This site on an archaeal DUF2769 domain-containing protein mixes helices with loops rich in proline, glycine and cysteine. A binder must cover nonpolar surface while replacing the water it strips from polar groups. All structures and binding changes here are computed, and none is confirmed by measurement.

Target sequence: MPVDDTKENLAICMNYCGTCPSLPYPPQPMLFCARGKSPEIIVKKGCKCPACLVYARYKLKDLYFCDIGKAP

Starting antibody Fv: VH: EVQLLESGGGLVQPGGSLRLSCAASGFTVSSYNMNWVRQAPGKGLEWVSSILPYGDYTYYADSVKGRFTISRDNSKNTLYLQMNSLRAEDTAVYYCAGDLGGKGMAVWGQGTTVTVSS VL: DIQMTQSPSSLSASVGDRVTITCRSSQRIYKYLNWYQQKPGKAPKLLIFVADDLQSGVPSRFRGSGSETDFTLTISGLQPEDSATYYCQQNLPFPFTFGGGTKVEIK

Predicted starting complex, target first:
């Protein structure tokens, strides 16, 4: 389910993904499930997406949207 | 080799202001989640504030929101906590702490004491 | 906010004993729980992150376990230098929260 790119969703996302052990630096675009994958190489060290309120609202199933991009 | 050093603590009257500094060496404060954690005399640890490595994302405990401001100066590799409208319950040792990779606060300073008293 | 309830608040044990400290969260936090050790007059020291991963330089007698809401720190073969207060802390979302602490004393 496609995720809306809103300020509210970004704020929710940053409460979880902002401290995610796999978050790339620089972290842009952030809100990866709505905006697309990071241009950085992702070192997968765990994923907080399943705990995220945006993940629940949009019934997401995948992990590591920072690596795979927008939710379908 | 990796060190944090707090300064700027002291005695201040209620309603006063104080700015804490945390000088970092051996790593870059702009690359990590940086935190302030406080401990009142004889009490447990309380998270106060965090600043994330990518801009203006700052977070505060409800008890300090609107009164405290976390910031950093990348050119000086230093974290700050501006504390305004201080109250007696803000009396504590204030620690700065670095979260290296989202795993937990692995690097701590030794703390600086803030006493808010008439 | 996620509340962390830690027990016991204090305990007294002998060198060589096995000590168990528990921490319970008010909501599911998966494995996003850390354990810290604090000696009097000193800053806290990270022992365990992600519930059960041992921080570099921490003796193997420290072990973390648990997930979801129930977590345990175990010290197998208590040493004199383990006399300290131990704190759990969740770091799933902001605001981060600590347990109330467990003071471990050597008899």
């Amino acid at each position: 389910m496609p995720v809306d790119d809103t300020k509210e969703n970004l704020a929710i996302c940053m409460n979880y993904c902002g401290t995610c052990p796999s978050l790339p630096y620089p972290p842009q675009p952030m809100l990866f499930c709505a905006r697309g994958k990071s241009p950085e190489i992702i070192v997968k060290k765990g994923c907080k997406c399943p705990a995220c309120l945006v993940y629940a609202r949009y019934k997401l199933k995948d992990l590591y949207f920072c690596d795979i991009g927008k939710a379908p | 080799e990796v060190q944090l050093l707090e300064s700027g603590g002291g005695l201040v009257q209620p309603g006063g202001s104080l700015r804490l500094s945390c000088a970092a060496s051996g790593f870059t404060v702009s690359s990590y989640n940086m935190n302030w954690v406080r401990q009142a005399p004889g009490k447990g640890l309380e998270w106060v504030s965090s600043i994330l490595p990518y801009g203006d994302y700052t977070y505060y405990a409800d008890s300090v929101k609107g009164r405290f401001t976390i910031s950093r100066d990348n050119s000086k590799n230093t974290l700050y906590l501006q504390m305004n409208s201080l109250r007696a319950e803000d009396t504590a040792v204030y620690y700065c702490a670095g979260d290296l990779g989202g795993k937990g606060m692995a690097v701590w300073g030794q703390g600086t004491t803030v006493t808010v008293s008439s | 906010d996620i509340q962390m309830t830690q027990s016991p608040s204090s305990l007294s044990a002998s060198v060589g004993d096995r000590v168990t400290i528990t921490c319970r969260s008010s909501q599911r936090i998966y494995k996003y729980l850390n354990w810290y050790q604090q000696k009097p007059g000193k800053a806290p020291k990270l022992l365990i992150f992600v519930a059960d991963d041992l921080q570099s330089g921490v003796p193997s007698r420290f072990r973390g376990s648990g997930s979801e809401t129930d977590f345990t720190l175990t010290i197998s073969g208590l040493q004199p230098e383990d006399s300290a207060t131990y704190y759990c802390q969740q770091n799933l979302p902001f605001p981060f929260t600590f347990g109330g602490g467990t003071k471990v004393e050597i008899k």

Numbering is sequential along each chain. Binder residues are marked VH or VL, and unmarked residues are the target's. Each design modifies the best one so far, called the working design.

## Design 1

When VH glycine 102 to asparagine, VL tyrosine 32 to phenylalanine and VL phenylalanine 96 to tryptophan enter the starting design, predicted binding improves greatly.

In CDR-H3, VH Gly102 only grazes Thr19 and Pro21, whereas asparagine rests against Thr19 and Cys20 and hydrogen-bonds to the Cys20 backbone. In CDR-L1, VL Phe32 gives up tyrosine's hydrogen bond to the Cys47 backbone but lies across Pro21, Gly46, Cys47 and Lys48. VL Trp96 keeps the Thr19 contact. The new backbone bond and broader ring contact may both help, though no swap is isolated. All three carry forward.

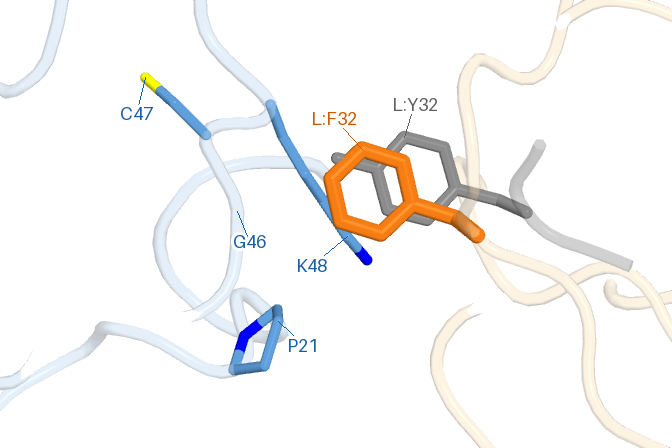
VL tyrosine 32 to phenylalanine beside Pro21 and Gly46 to Lys48, with the old side chain gray, the new orange and the target blue. Only one of the repeated predictions is pictured each time, with dashes for its possible hydrogen bonds; the text goes by what most predictions agree on, which may be fewer bonds.

## Design 2

Relative to the working design, VH tyrosine 54 to valine with VH tyrosine 57 to histidine is predicted to bind far worse.

In CDR-H2, VH Val54 touches Met14, Pro27 and Met30 but loses tyrosine's reach to Leu23 and its hydrogen bond to the Gly18 backbone. VH His57 keeps Met14 and loses Ala11. Smaller side chains probably cover this nonpolar patch less well. Both tyrosines stay.

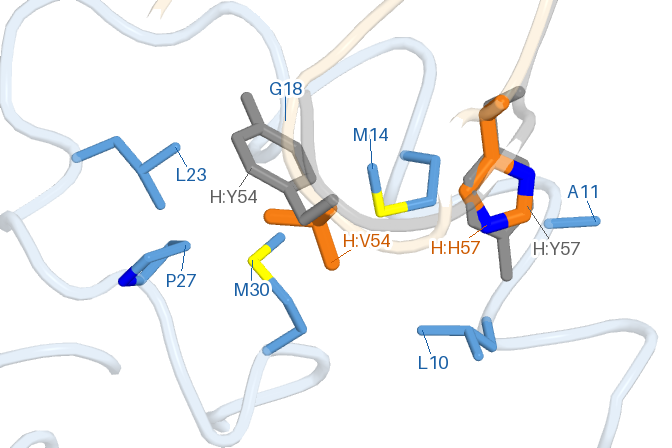
VH tyrosine 54 to valine and VH tyrosine 57 to histidine near Ala11, Met14, Gly18, Leu23 and Pro27.

## Design 3

Basically, VH glycine 101 to phenylalanine with VL asparagine 91 to histidine pushes predicted binding upward.

VH Gly101 merely brushes Pro21, while phenylalanine reaches Tyr25, a natural partner for an aromatic ring. VL His91 retains the hydrogen bond to Lys48, made through its own backbone. VH Asn102 also gains a bond to the Gly18 backbone. The added contacts plausibly explain the gain, and both swaps join the working design.

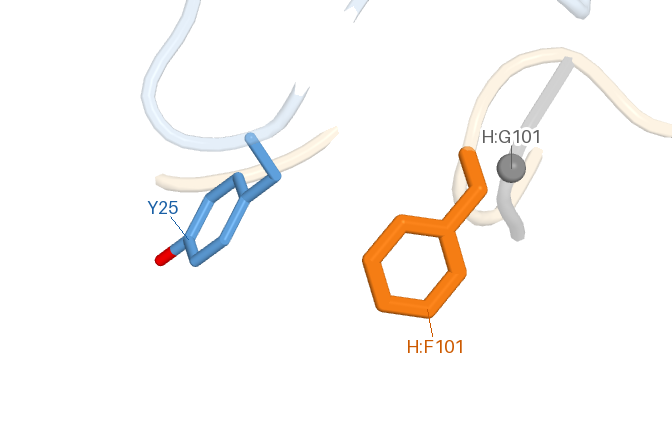
VH glycine 101 to phenylalanine beside Tyr25.

## Design 4

If you swap VH tyrosine 54 to asparagine and VL phenylalanine 32 to isoleucine, predicted binding goes down.

VH Asn54 only skims Met14, which tyrosine rests against. VL Ile32 keeps Lys48 but leaves Pro21, Gly46 and Cys47, suggesting that nonpolar character cannot replace a flat ring. VH Tyr59 gains Asn15, while CDR-L3 loses contacts with Asn15 and Tyr16. Neither swap is kept.

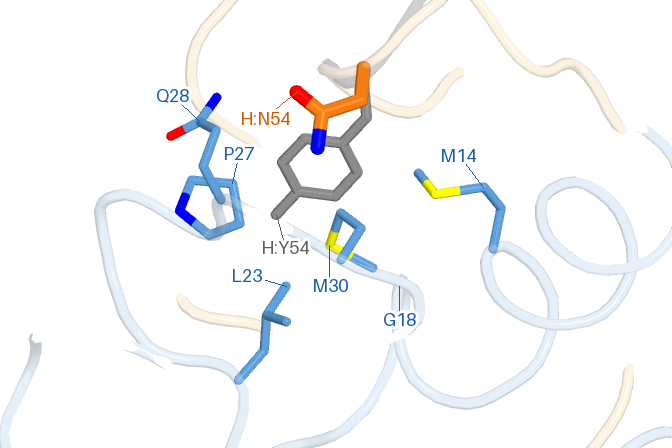
VH tyrosine 54 to asparagine near Met14, Pro27 and Gln28.

## Design 5

Annotation for VH phenylalanine 101 to leucine, VL phenylalanine 32 to arginine and VL leucine 92 to isoleucine: predicted to reduce affinity sharply.

No reliable complex emerges, so the new contacts are unknown. The swaps remove the rings against Tyr25 and Pro21 and reshape the side chain against Lys48 and Ala51. Arginine may also be repelled by Lys48. The working design stands.

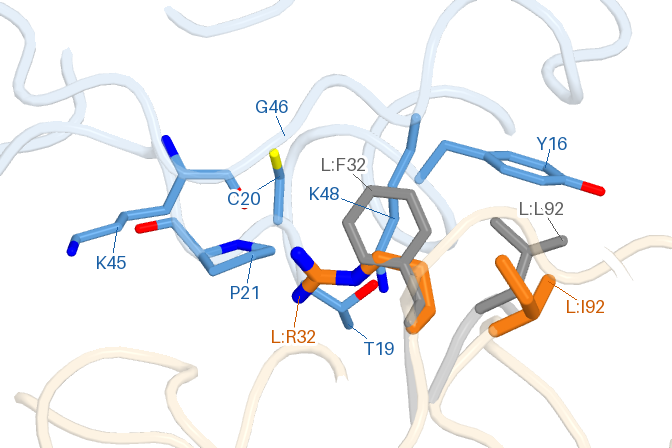
VL phenylalanine 32 to arginine and VL leucine 92 to isoleucine, laid onto the earlier pose near Pro21 and Lys48.

## Design 6

When VH asparagine 33 to aspartate, VL aspartate 53 to glutamate and VL tryptophan 96 to phenylalanine are introduced, modelled binding weakens greatly.

The model cannot place this variant with confidence. VH Asp33 puts a charge where asparagine grazes uncharged Gly18 and Thr19, and VL Glu53 lengthens the salt-bridge partner of Lys45. VL Phe96 restores a ring that already contacts Thr19 in the starting design. The cause is unresolved, and all three are dropped.

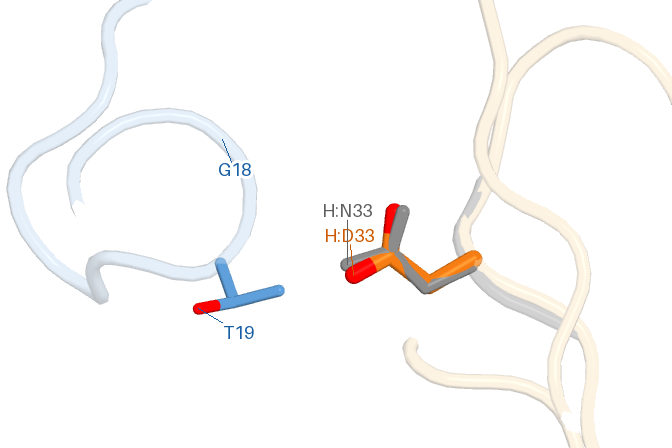
VH asparagine 33 to aspartate, laid onto the earlier pose near Gly18 and Thr19.

## Design 7

Relative to the working design, VH tyrosine 54 to tryptophan with VL leucine 92 to isoleucine is expected to bind much worse.

The binding geometry is again uncertain. Tryptophan may be too bulky beside Met14. Isoleucine branches close to the backbone and could disturb the hydrogen bond from VL Leu92's main chain to Lys48. Both swaps are discarded.

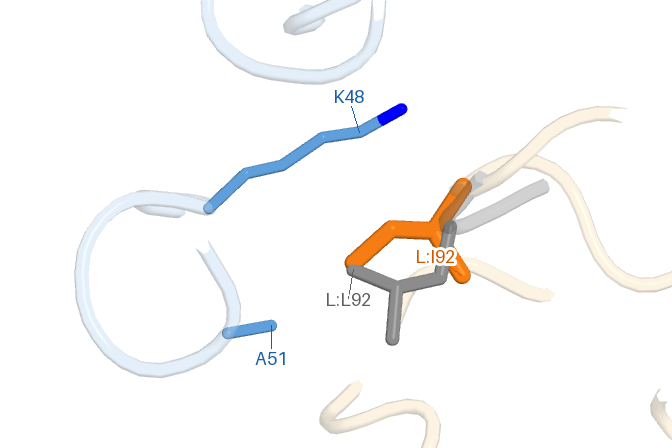
VL leucine 92 to isoleucine, laid onto the earlier pose near Lys48 and Ala51.

## Design 8

Basically, VH tyrosine 57 to glutamine, VH asparagine 102 to serine and VL phenylalanine 32 to histidine push predicted binding far downward.

With no dependable pose, explanations are tentative. Glutamine removes the ring over Ala11 and Met14, serine may be too short to bridge the Gly18 and Cys20 backbones, and histidine brings polarity to the Pro21 patch. None carries forward.

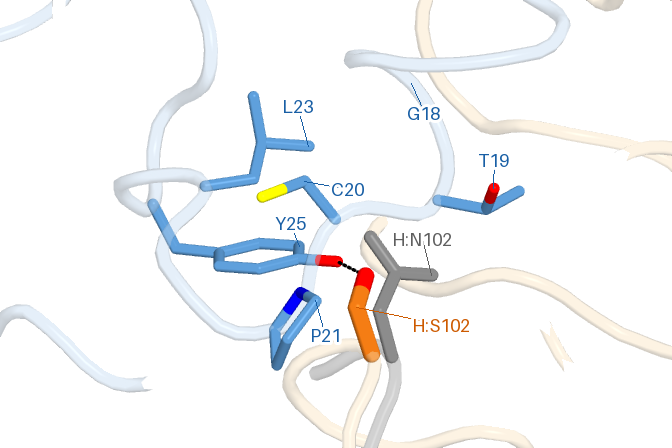
VH asparagine 102 to serine near Gly18, Thr19 and Cys20.

## Design 9

If you swap VH tyrosine 32 to phenylalanine and VL proline 93 to glutamine, predicted binding goes up.

In CDR-H1, VH Tyr32 has no consistent contact, but phenylalanine settles against Tyr25 along with VH Phe101. In CDR-L3, VL Gln93 preserves proline's contact with Tyr16 and adds a hydrogen bond, which proline's side chain cannot make. Either may supply the gain, and both enter the working design.

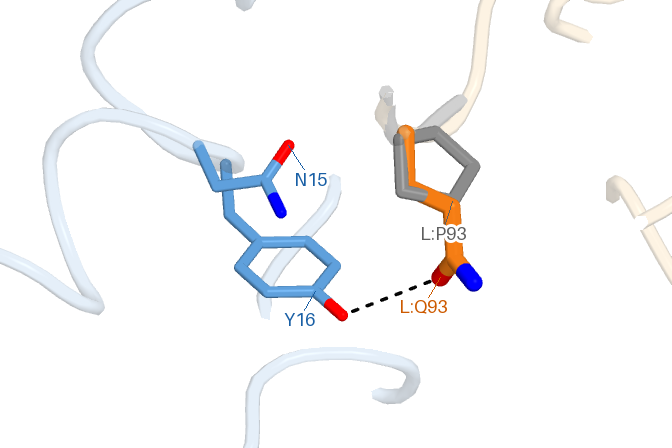
VL proline 93 to glutamine near Asn15 and Tyr16.

## Design 10

Annotation for VH asparagine 33 to proline, VH tyrosine 54 to valine and VH phenylalanine 101 to serine: predicted to reduce affinity.

VH Pro33 trades a faint touch on Thr19 for one on Tyr25. VH Val54 retains Met14 and Pro27 but misses Leu23. VH Ser101 only brushes Pro21 and Tyr25, and VH Phe32 loses Tyr25 too. Thinner nonpolar coverage is the likely cost, and the swaps are dropped.

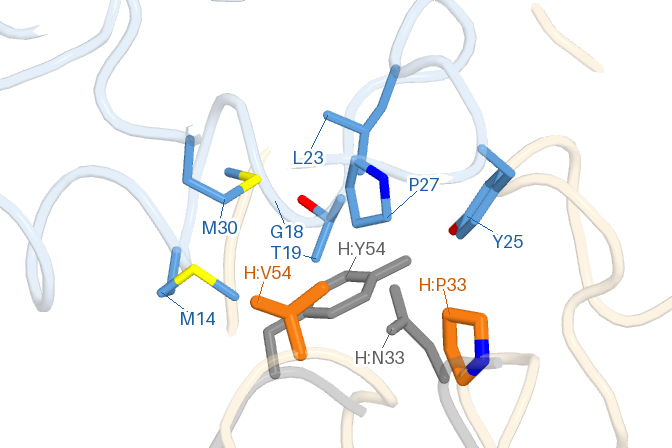
VH tyrosine 54 to valine and VH asparagine 33 to proline near Met14, Thr19, Leu23, Tyr25 and Pro27.

## Design 11

When VH leucine 52 to phenylalanine and VL leucine 92 to tryptophan are introduced, computed binding weakens markedly.

Their own contacts do not explain this: VH Phe52 keeps Met14 and Thr19, and VL Trp92 keeps Lys48 and Ala51. However, VL Gln93 loses Tyr16 and VL Phe94 loses its backbone bond to Asn15, which VH Tyr59 now engages. Extra bulk may displace CDR-L3. Both leucines stay.

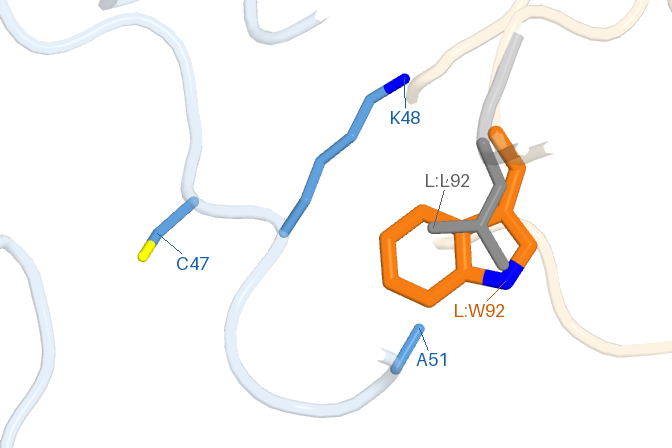
VL leucine 92 to tryptophan near Cys47, Lys48 and Ala51.

## Design 12

Relative to the working design, VH asparagine 102 to isoleucine with VL valine 50 to threonine is predicted to bind far worse.

VH Ile102 touches Thr19, Cys20, Pro21 and Leu23 but cannot make asparagine's hydrogen bonds to Tyr25 and the Gly18 and Cys20 backbones. Wider nonpolar contact apparently fails to compensate. VL Thr50 still meets Pro21, though with a more polar surface. Neither swap is kept.

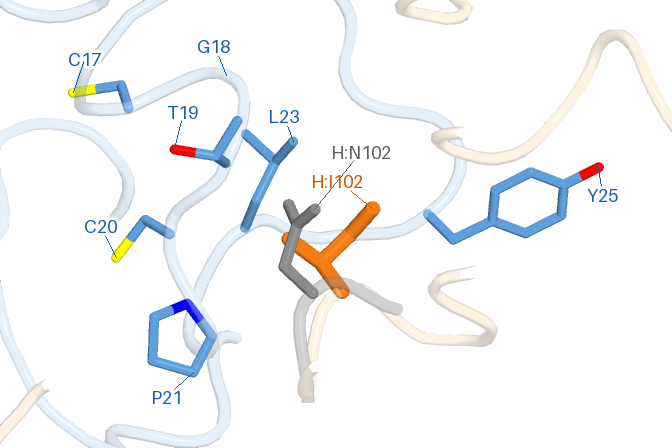
VH asparagine 102 to isoleucine near Gly18 to Pro21, Leu23 and Tyr25.

## Design 13

Basically, VH phenylalanine 101 to leucine with VL phenylalanine 32 to glycine pushes predicted binding steeply downward.

No trustworthy arrangement is found. Glycine presumably leaves Pro21 and the Gly46 to Lys48 stretch poorly covered, while leucine offers Tyr25 no ring. Both phenylalanines remain.

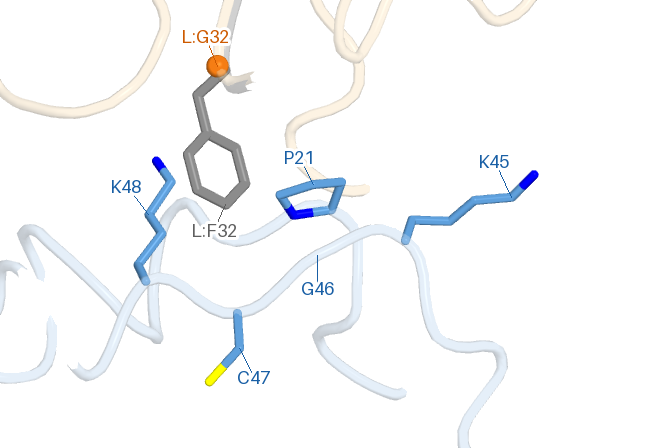
VL phenylalanine 32 to glycine, laid onto the earlier pose near Pro21 and Lys45 to Lys48.

## Design 14

If you swap VH asparagine 102 to lysine and VL phenylalanine 94 to valine, predicted binding drops a long way.

VH Lys102 shifts to Pro21 and Leu23, bonding to the Leu23 backbone in place of asparagine's partners. Both VH phenylalanines lose Tyr25. VL Val94 keeps its backbone bond to Asn15 but not the ring's contact with Asn15 and Thr19. Lysine seems too long here, and valine too small. The working design is unchanged.

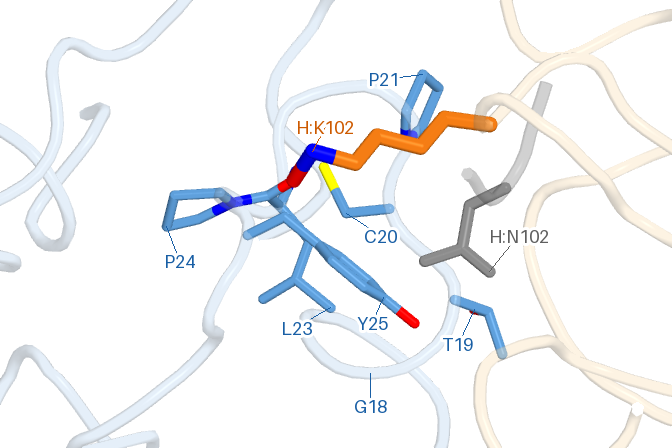
VH asparagine 102 to lysine near Gly18, Cys20, Pro21, Leu23 and Tyr25.

## Design 15

Annotation for VL phenylalanine 32 to valine and VL phenylalanine 94 to asparagine: predicted to reduce affinity strongly.

VL Val32 retains just a slight touch on Lys48. VL Asn94 only grazes Asn15, losing the backbone bond and Thr19, and VH Phe32 leaves Tyr25. New contacts from VH Tyr59 to Asn15 and VL His91 to Thr19 seem insufficient to replace the rings, which stay.

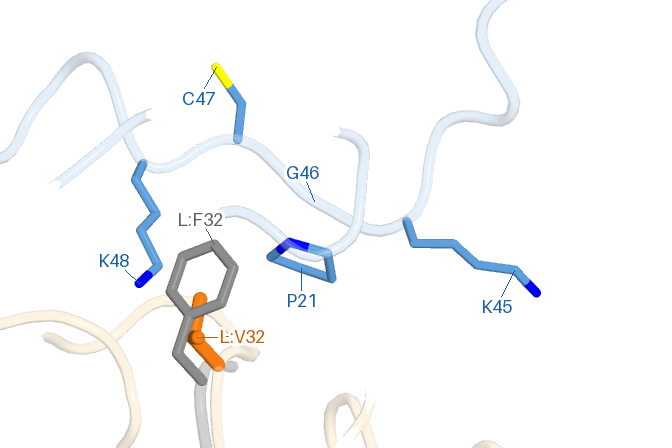
VL phenylalanine 32 to valine near Pro21 and Lys45 to Lys48.

## Design 16

When VH phenylalanine 101 to glycine and VL phenylalanine 32 to asparagine are introduced, predicted binding weakens.

VH Gly101 gives up Tyr25 and just skims Pro21, while VL Asn32 scarcely reaches Lys48. VH Phe32 also loses Tyr25, suggesting that the two VH rings support each other, and VH Leu52 loses Thr19. Neither swap is adopted.

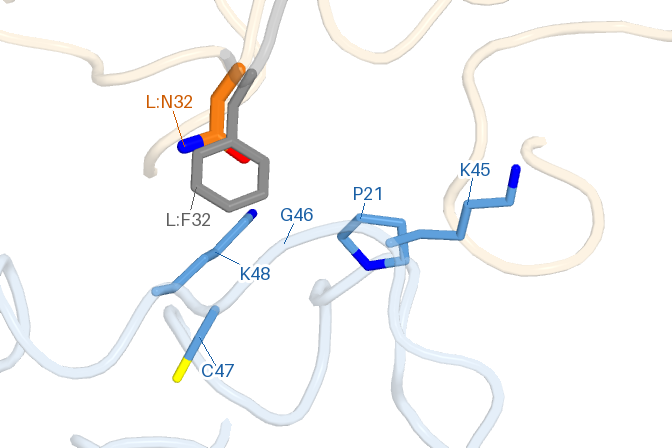
VL phenylalanine 32 to asparagine near Pro21 and Lys45 to Lys48.

## What the target wants

The best design is design 9, which includes the swaps from designs 1 and 3. It has a confidently modelled interface and is predicted to bind far better than the start.

Final sequence: VH: EVQLLESGGGLVQPGGSLRLSCAASGFTVSSFNMNWVRQAPGKGLEWVSSILPYGDYTYYADSVKGRFTISRDNSKNTLYLQMNSLRAEDTAVYYCAGDLFNKGMAVWGQGTTVTVSS VL: DIQMTQSPSSLSASVGDRVTITCRSSQRIYKFLNWYQQKPGKAPKLLIFVADDLQSGVPSRFRGSGSETDFTLTISGLQPEDSATYYCQQHLQFPWTFGGGTKVEIK

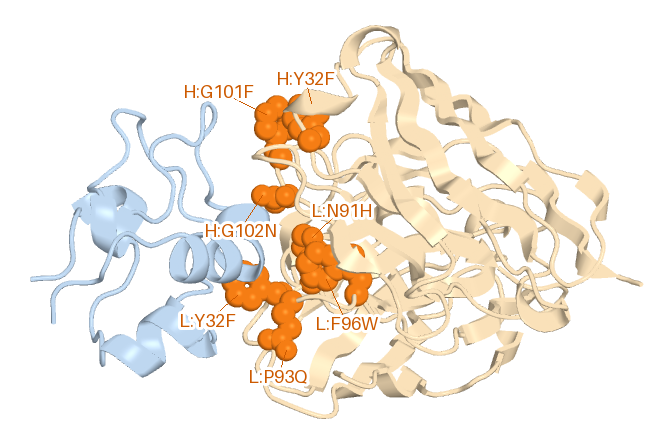
The whole final complex, with the target pale blue, the binder pale orange and side chains that differ from the start as orange spheres.

Because swaps always come in groups, single-position preferences are inferences. The predictions favor rings on the target's flat and nonpolar surfaces: VL Phe32 over Pro21 and Gly46 to Lys48, VH Phe32 and VH Phe101 against Tyr25, VH Tyr54 and VH Tyr57 around Met14, and VL Phe94 and VL Trp96 at Thr19.

They also favor closely fitted polar groups: VH Asn102 for the Gly18 and Cys20 backbones, VL Gln93 for Tyr16 and VL Asp53 for Lys45. The CDR-L3 backbone should stay positioned to bond with Lys48 and Asn15.

The predictions argue against shrinking the contact rings, placing positive charge at VL 32, or replacing VH Asn102 with something shorter, longer or nonpolar. Extra bulk at VH 52, VH 54 or VL 92 also accompanies predicted losses, as does isoleucine at VL 92.